The target was an immunity 53 family protein from Actinomycetes, or possibly one domain of it. The binding site comprised a set of strands and their adjoining loops, and the binder was a 113-residue nanobody. No binding was measured for this work; every structure and effect is a prediction.

Target sequence: MTMTDPSFAFLQDWFAQHCDGDWEHDLGVSIATLDNPGWLLRVRIEDTELEGIEAPWTSSEESEHEWLTWRSTGLAFEAYGGSRDLLRLVAAFQAFATQHGQAVDEGG

Starting nanobody: EVQLVESGGGVVQPGGSLRLSCVASRIILGDNVMAWYRQTPGNQRDWLATIYPSGVKKYADSVKGRFTVSRDNAKNTVYLQMNSLRPEDTALYYCRDYENDYWGQGTLVTVSS

A model of the two together, with the target as the first chain:
Amino acid sequence: MTMTDPSFAFLQDWFAQHCDGDWEHDLGVSIATLDNPGWLLRVRIEDTELEGIEAPWTSSEESEHEWLTWRSTGLAFEAYGGSRDLLRLVAAFQAFATQHGQAVDEGG
Amino acid sequence: EVQLVESGGGVVQPGGSLRLSCVASRIILGDNVMAWYRQTPGNQRDWLATIYPSGVKKYADSVKGRFTVSRDNAKNTVYLQMNSLRPEDTALYYCRDYENDYWGQGTLVTVSS
């Protein structure tokens, strides 16, 4: 792979830094497809630096197939979007995590 | 142990309306992505409508403008309002909980003159 999307690299590194034997077992990250069609991303933020950080639903819709909506409950970041929006969901998480938490690093 | 129960199906004339309900036990529907499907004999289940926890709603082209999905969190119920019904809408209608992959048993809608 000659190039990696920065937001997916962020998600991967963020996930790896939070693996401790329990968090990824009980909580972790999910990505799945939906029939309408679309994608979901859920990141459990309990026991992370993001725990307790709430954000209301934010939504945008460019077309019926290009749309997204996301929020944080303080326990999970939740995002949904259209069939071509997966990278935008991951980018929304990166923006949320960067704005409200500490940057992912080795000291983590 | 989780049950989704559809109701509200029946026989109706073309141009008529019905409201289907999907009631859940042991889960909170308001937190989940919920969808409606229908199936005719010998065919796969067709996706019709999805309602997201955010309130975003998406519809298949075949029902857009005629069907409306909604949710009443106080009653733990998802609805499908079906207007301007046509004979080709005759089918067994199901609700689905995407997050737990649960399906109801279905409720039959027959549209005939």

Residues are numbered sequentially along each chain, not by an antibody scheme. Each variant was compared with the parent sequence, the best design at that point. Mutated positions always belong to the binder.

The first mutation was Ser54→Phe in CDR2, where serine lay against target Trp57 and Thr69. Computed binding was essentially unchanged. The ring touched target Trp57, Thr58 and Ser59, and binder Glu99 gained a salt bridge to target Arg71, but binder Val56 left target Trp67. Gains and losses may have cancelled.

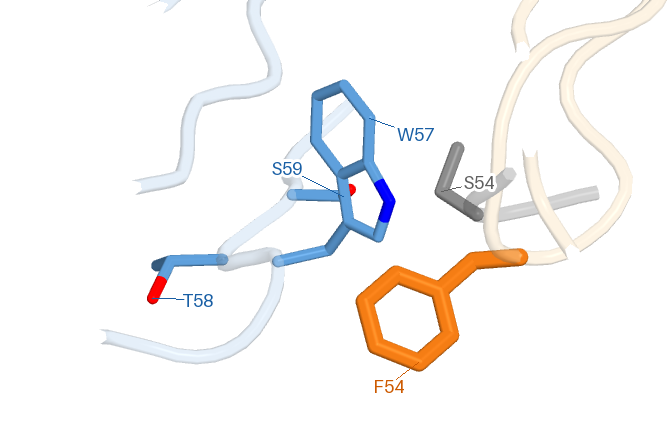
Ser54→Phe near target Trp57, Thr58 and Ser59, with the old binder laid onto the new pose, the old side chain gray, the new one orange and target residues blue. The close-ups each come from a single predicted structure, whose polar contacts are dashed; the discussion ignores those that don't recur across predictions.

Ser54→Arg replaced the same serine with a long, positive side chain. The predicted effect was neutral. Arginine rested on target Ser59 instead of Trp57 and Thr69, while binder Asn32 and Glu99 engaged target Arg71, perhaps in compensation.

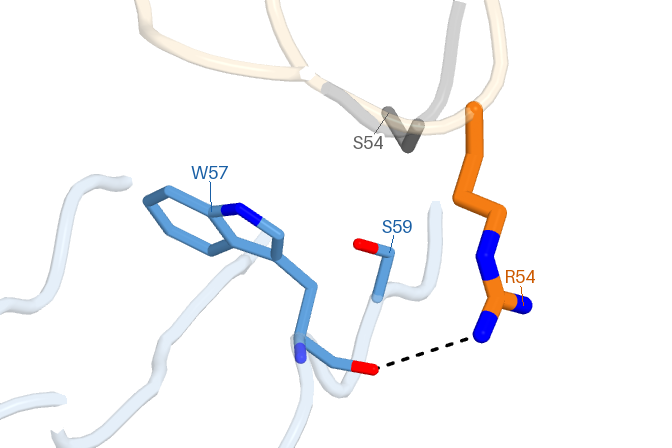
Ser54→Arg beside target Trp57 and Ser59, with the old binder laid onto the new pose.

Thr50→Asp altered a CDR2 residue that touched and hydrogen-bonded to target Asn36. The variant was about equal by the score. Aspartate lost the packing but kept the hydrogen bond, which either side chain could evidently supply.

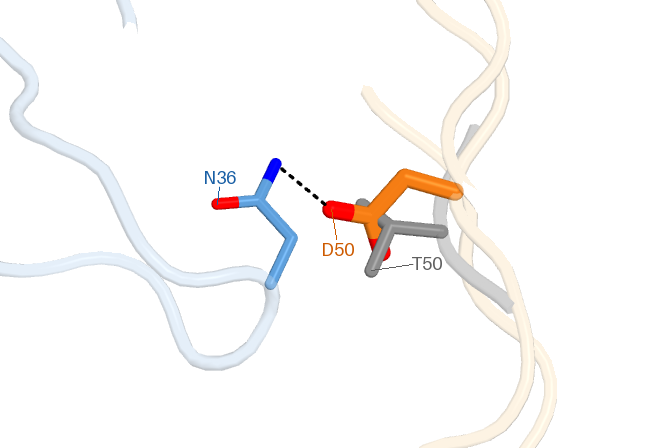
Thr50→Asp beside target Asn36.

In CDR3, Glu99→Gln neutralized a residue that formed a salt bridge with target Arg42 and a hydrogen bond with target Tyr80. Little change in affinity was expected. Glutamine retained only the hydrogen bond, suggesting that the salt bridge contributed little.

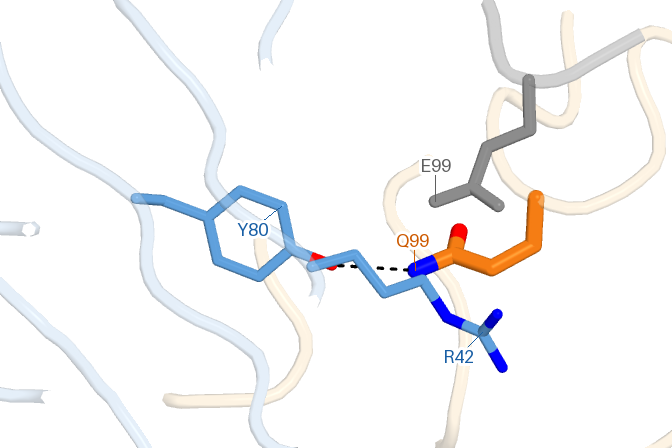
Glu99→Gln with target Arg42 and Tyr80.

Tyr98→Glu changed the neighboring residue, which lay against target Leu34 and Asp35 and hydrogen-bonded to both the side chain and backbone of Asp35. The mutation was predicted to improve binding, and this variant became the parent sequence. Glutamate kept the packing and the backbone bond, despite bringing like charges together. Binder Glu99 now also rested against target Leu40 and Tyr80, so removing the bulky ring may have let CDR3 settle more closely.

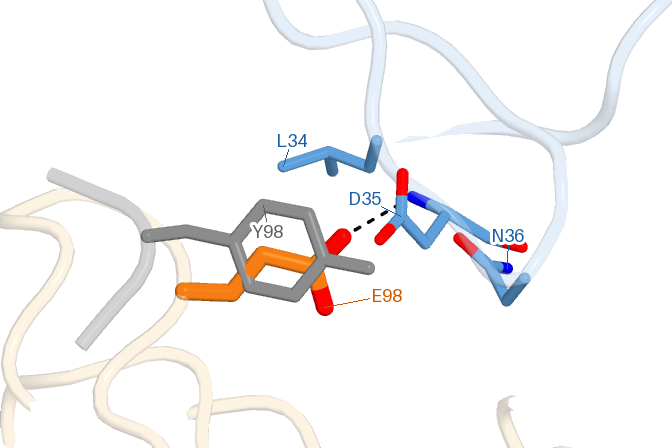
Tyr98→Glu with target Leu34, Asp35 and Asn36.

Ser54→His was made in this parent, where serine touched target Trp57 and Thr69 and also hydrogen-bonded to Thr69. Computed binding went down sharply. Histidine bonded to target Ser59 instead, and the pose shifted, separating binder Pro53 from target Tyr80 and breaking the salt bridge from binder Arg96 to target Asp35. Since larger residues had been tolerated in the earlier parent, the shift was a likelier cause than size alone.

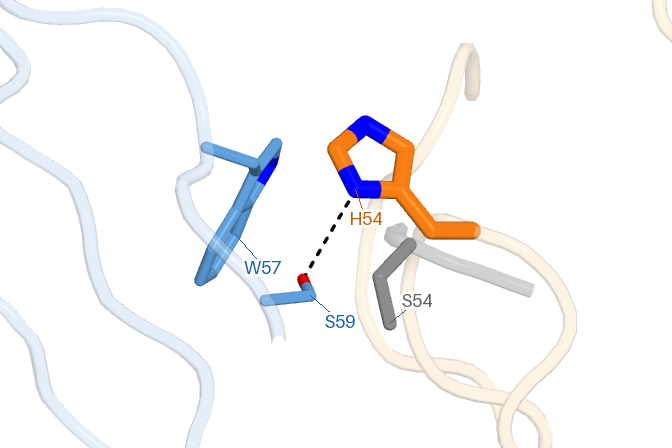
Ser54→His near target Trp57 and Ser59, with the old binder laid onto the new pose.

Tyr52→Phe removed the hydroxyl from a CDR2 ring that sat among target Leu34, Asn36, Trp67 and Tyr80 and hydrogen-bonded to Asn36. This was expected to enhance affinity greatly, and it was carried forward with Glu98 as the new parent sequence. Phenylalanine kept all the packing without the hydrogen bond. In these largely hydrophobic surroundings, burying the hydroxyl probably cost more than its bond returned.

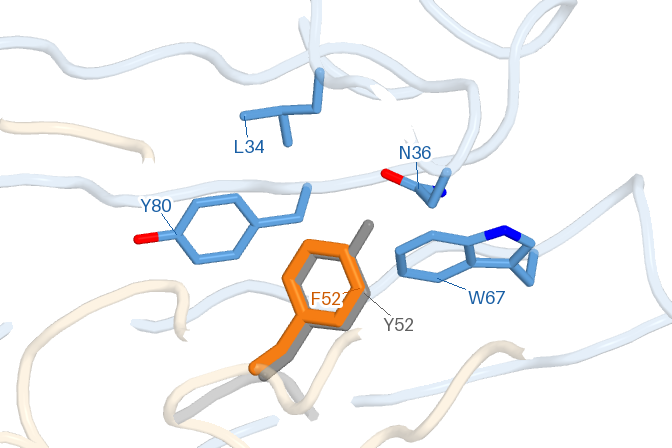
Tyr52→Phe among target Leu34, Asn36, Trp67 and Tyr80.

Lys58→Leu replaced a CDR2 lysine that lay along target Asn36 and Trp67, formed a salt bridge with target Glu61 and hydrogen-bonded to the backbone of target Glu64. The predicted effect was strongly negative. Leucine preserved the packing but neither polar interaction, pointing to the importance of lysine's charged tip.

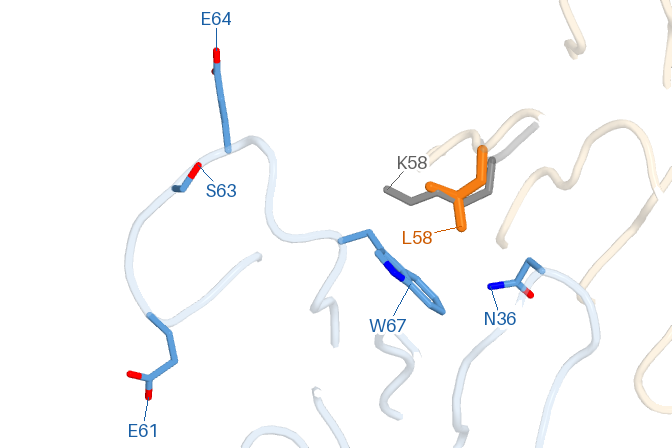
Lys58→Leu with target Asn36, Glu61, Glu64 and Trp67.

Arg96→Tyr exchanged the CDR3 residue that formed a salt bridge with target Asp35. The variant was far inferior by the score. Tyrosine made no lasting contact with the target, and binder Glu99 slipped off target Leu40. Asp35 probably needed its positive partner, particularly with binder Glu98 close by.

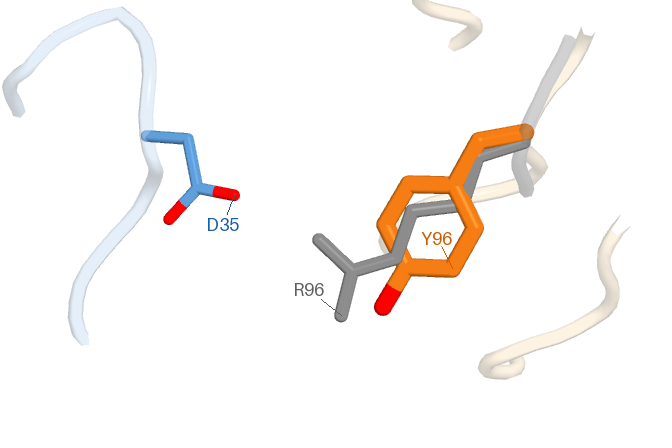
Arg96→Tyr near target Asp35.

Lys58→His put a shorter, mostly neutral residue in place of the lysine that reached target Glu61 and Glu64. It was predicted to impair binding severely. Histidine touched only target Trp67, and binder Trp47 lost contact with target Asp35. Polarity without lysine's reach and charge appeared insufficient.

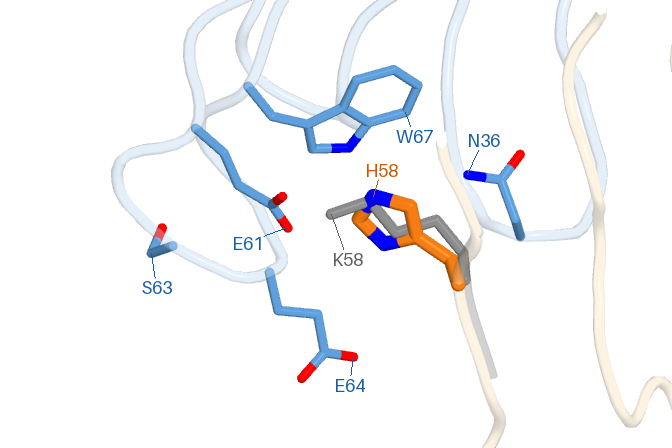
Lys58→His with target Asn36, Glu61, Glu64 and Trp67.

Ser54→Asn modestly enlarged the residue adjoining target Trp57 and Thr69. Computed binding went down. Asparagine kept the Trp57 contact and the hydrogen bond to Thr69, but binder Val56 came away from target Trp67 and Thr69, and binder Asp31 lost a salt bridge to target Arg71. These neighboring losses may have accounted for the decline.

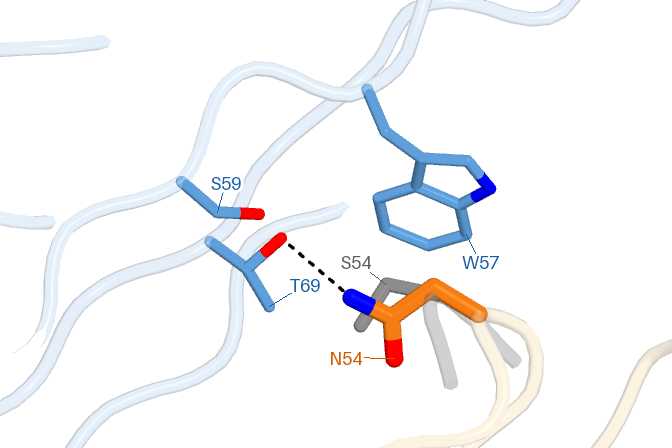
Ser54→Asn with target Trp57, Ser59 and Thr69.

Lys58→Phe placed an aromatic ring where lysine ran past target Asn36 and Trp67 to Glu61 and Glu64. A large reduction in affinity was expected. The ring touched Asn36 and Trp67 but made neither polar interaction, and binder Ser54 and Val56 lost contacts with target Thr69. As with leucine, packing did not seem to substitute for charge.

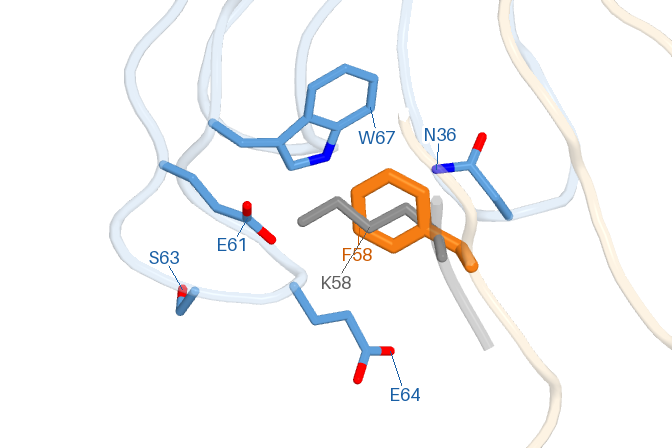
Lys58→Phe with target Asn36, Glu61, Glu64 and Trp67.

Phe52→Arg introduced a charge in place of the ring enclosed by target Leu34, Asn36, Trp67 and Tyr80. The predicted effect was strongly negative. The binder could not be placed reliably, so its contacts were unknown, but a charged group would plausibly be costly in this hydrophobic patch.

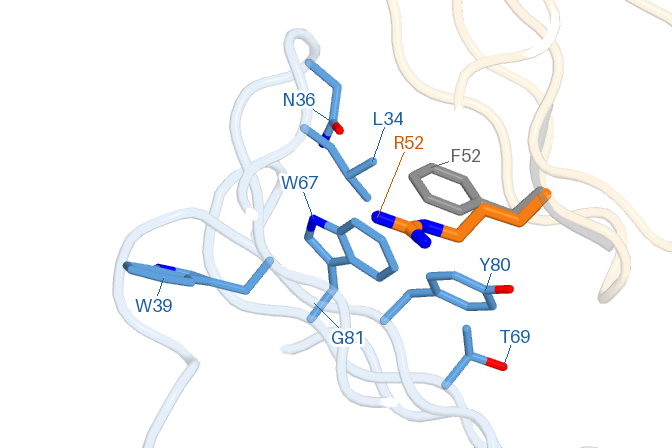
Phe52→Arg laid onto the earlier design's pose, near target Leu34, Asn36, Trp67 and Tyr80.

Glu98→Leu replaced the glutamate that touched target Leu34 and Asp35 and bonded to the Asp35 backbone. Computed binding fell steeply. Leucine only grazed those residues and could not form a side-chain hydrogen bond, a loss that apparently outweighed any relief of charge repulsion.

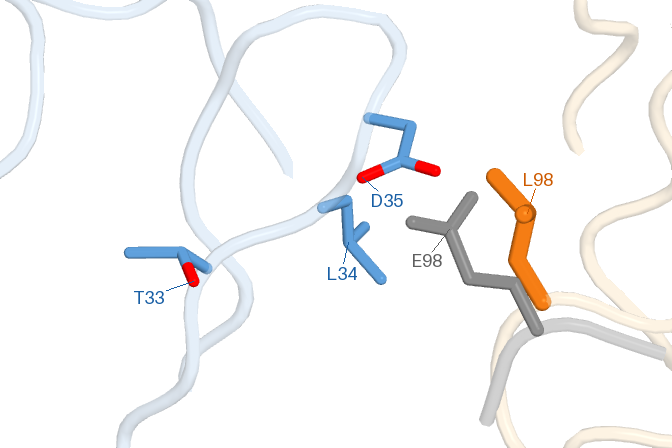
Glu98→Leu with target Thr33, Leu34 and Asp35.

Glu98→Ile put a β-branched side chain at the same contact with target Leu34 and Asp35. This variant was inferior by the score. Isoleucine merely brushed Leu34 and lacked the backbone bond, while binder Val56 and Glu99 left target Thr69 and Leu40, respectively. The contacts did not explain why it fared less badly than leucine.

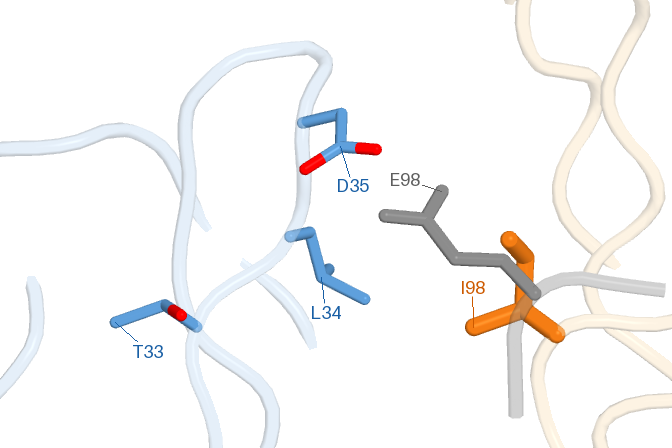
Glu98→Ile with target Thr33, Leu34 and Asp35.

Tyr59→Phe altered a CDR2 residue in only marginal contact with target Glu64. Computed binding stayed about level, and the parent sequence was retained. Phenylalanine had no persistent target contact, consistent with a peripheral position.

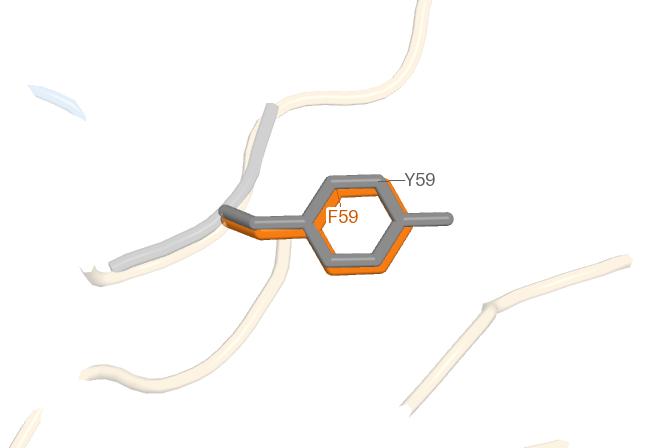
Tyr59→Phe, with no target residue close enough to be drawn.

Phe52→Gly deleted the side chain that lay among target Leu34, Asn36, Trp67 and Tyr80. It was expected to reduce affinity drastically. No dependable binding orientation emerged, suggesting that the ring anchored the complex.

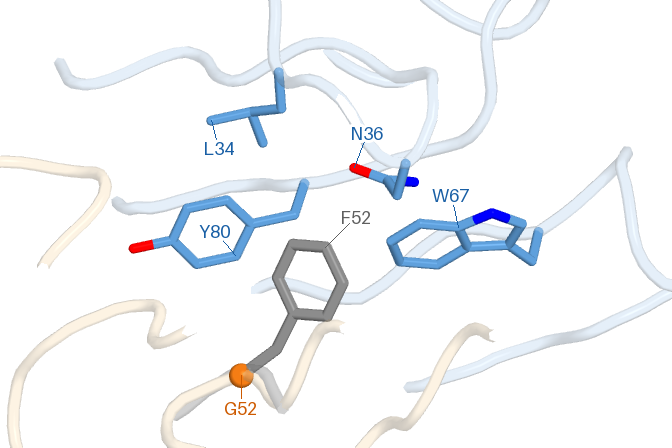
Phe52→Gly laid onto the earlier design's pose, near target Leu34, Asn36, Trp67 and Tyr80.

Phe52→Leu offered the same target residues a smaller, aliphatic side chain. The mutation was predicted to impair binding. Leucine reached Trp67 and Tyr80 but not Leu34 or Asn36. Binder Val33 picked up Leu34, but binder Lys58 lost its bond to the target Glu64 backbone. Leucine seemed to fill the space only partly.

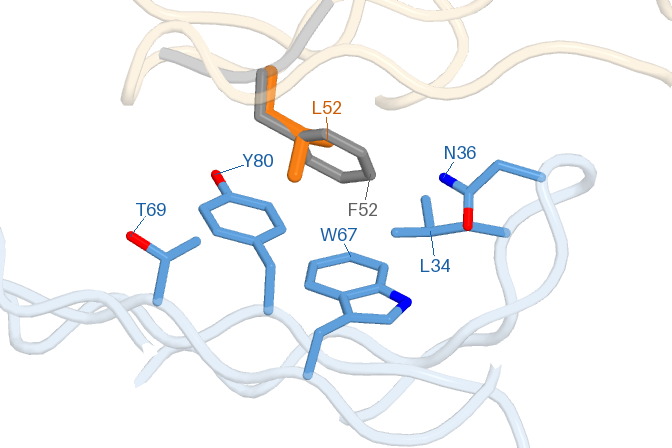
Phe52→Leu among target Leu34, Asn36, Trp67 and Tyr80.

Glu98→Lys reversed the charge of the residue beside target Leu34 and Asp35. The variant was far inferior by the score. Lysine formed a salt bridge with Asp35 and a hydrogen bond with target Asn36, but lost the backbone bond and the packing. Binder Glu99 also left target Leu40 and no longer rested against Tyr80, and binder Trp47 left Asp35. Local fit appeared to matter more than complementary charge.

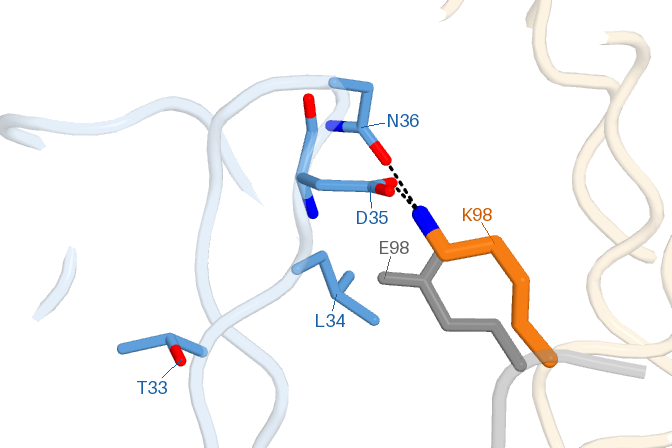
Glu98→Lys with target Thr33, Leu34, Asp35 and Asn36.

The best design overall carried Tyr98→Glu and Tyr52→Phe. It was far superior to the starting nanobody by the score, and its interface was predicted with confidence.

Final sequence: EVQLVESGGGVVQPGGSLRLSCVASRIILGDNVMAWYRQTPGNQRDWLATIFPSGVKKYADSVKGRFTVSRDNAKNTVYLQMNSLRPEDTALYYCRDEENDYWGQGTLVTVSS

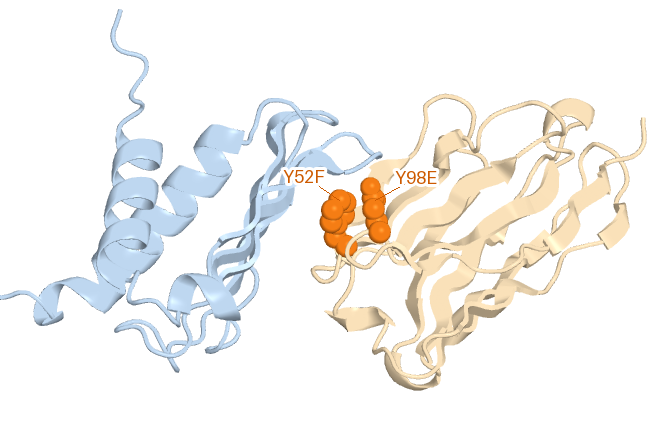
The final complex, with the target pale blue, the binder pale orange and the side chains that differ from the start as orange spheres.

The predictions favored a nonpolar aromatic ring at binder position 52, filling the space among target Leu34, Asn36, Trp67 and Tyr80, and positive residues on either side: Lys58 for target Glu61 and the Glu64 backbone, and Arg96 for target Asp35. Position 98 did best with glutamate, which bonded to the Asp35 backbone while leaving binder Glu99 close to target Leu40 and Tyr80. No replacement surpassed serine at position 54, whereas positions 50, 59 and 99 tolerated the substitutions tried. The predictions argued against a hydroxyl, a charge or a smaller side chain at 52, uncharged residues at 58 or 96, histidine or asparagine at 54, and aliphatic residues or lysine at 98.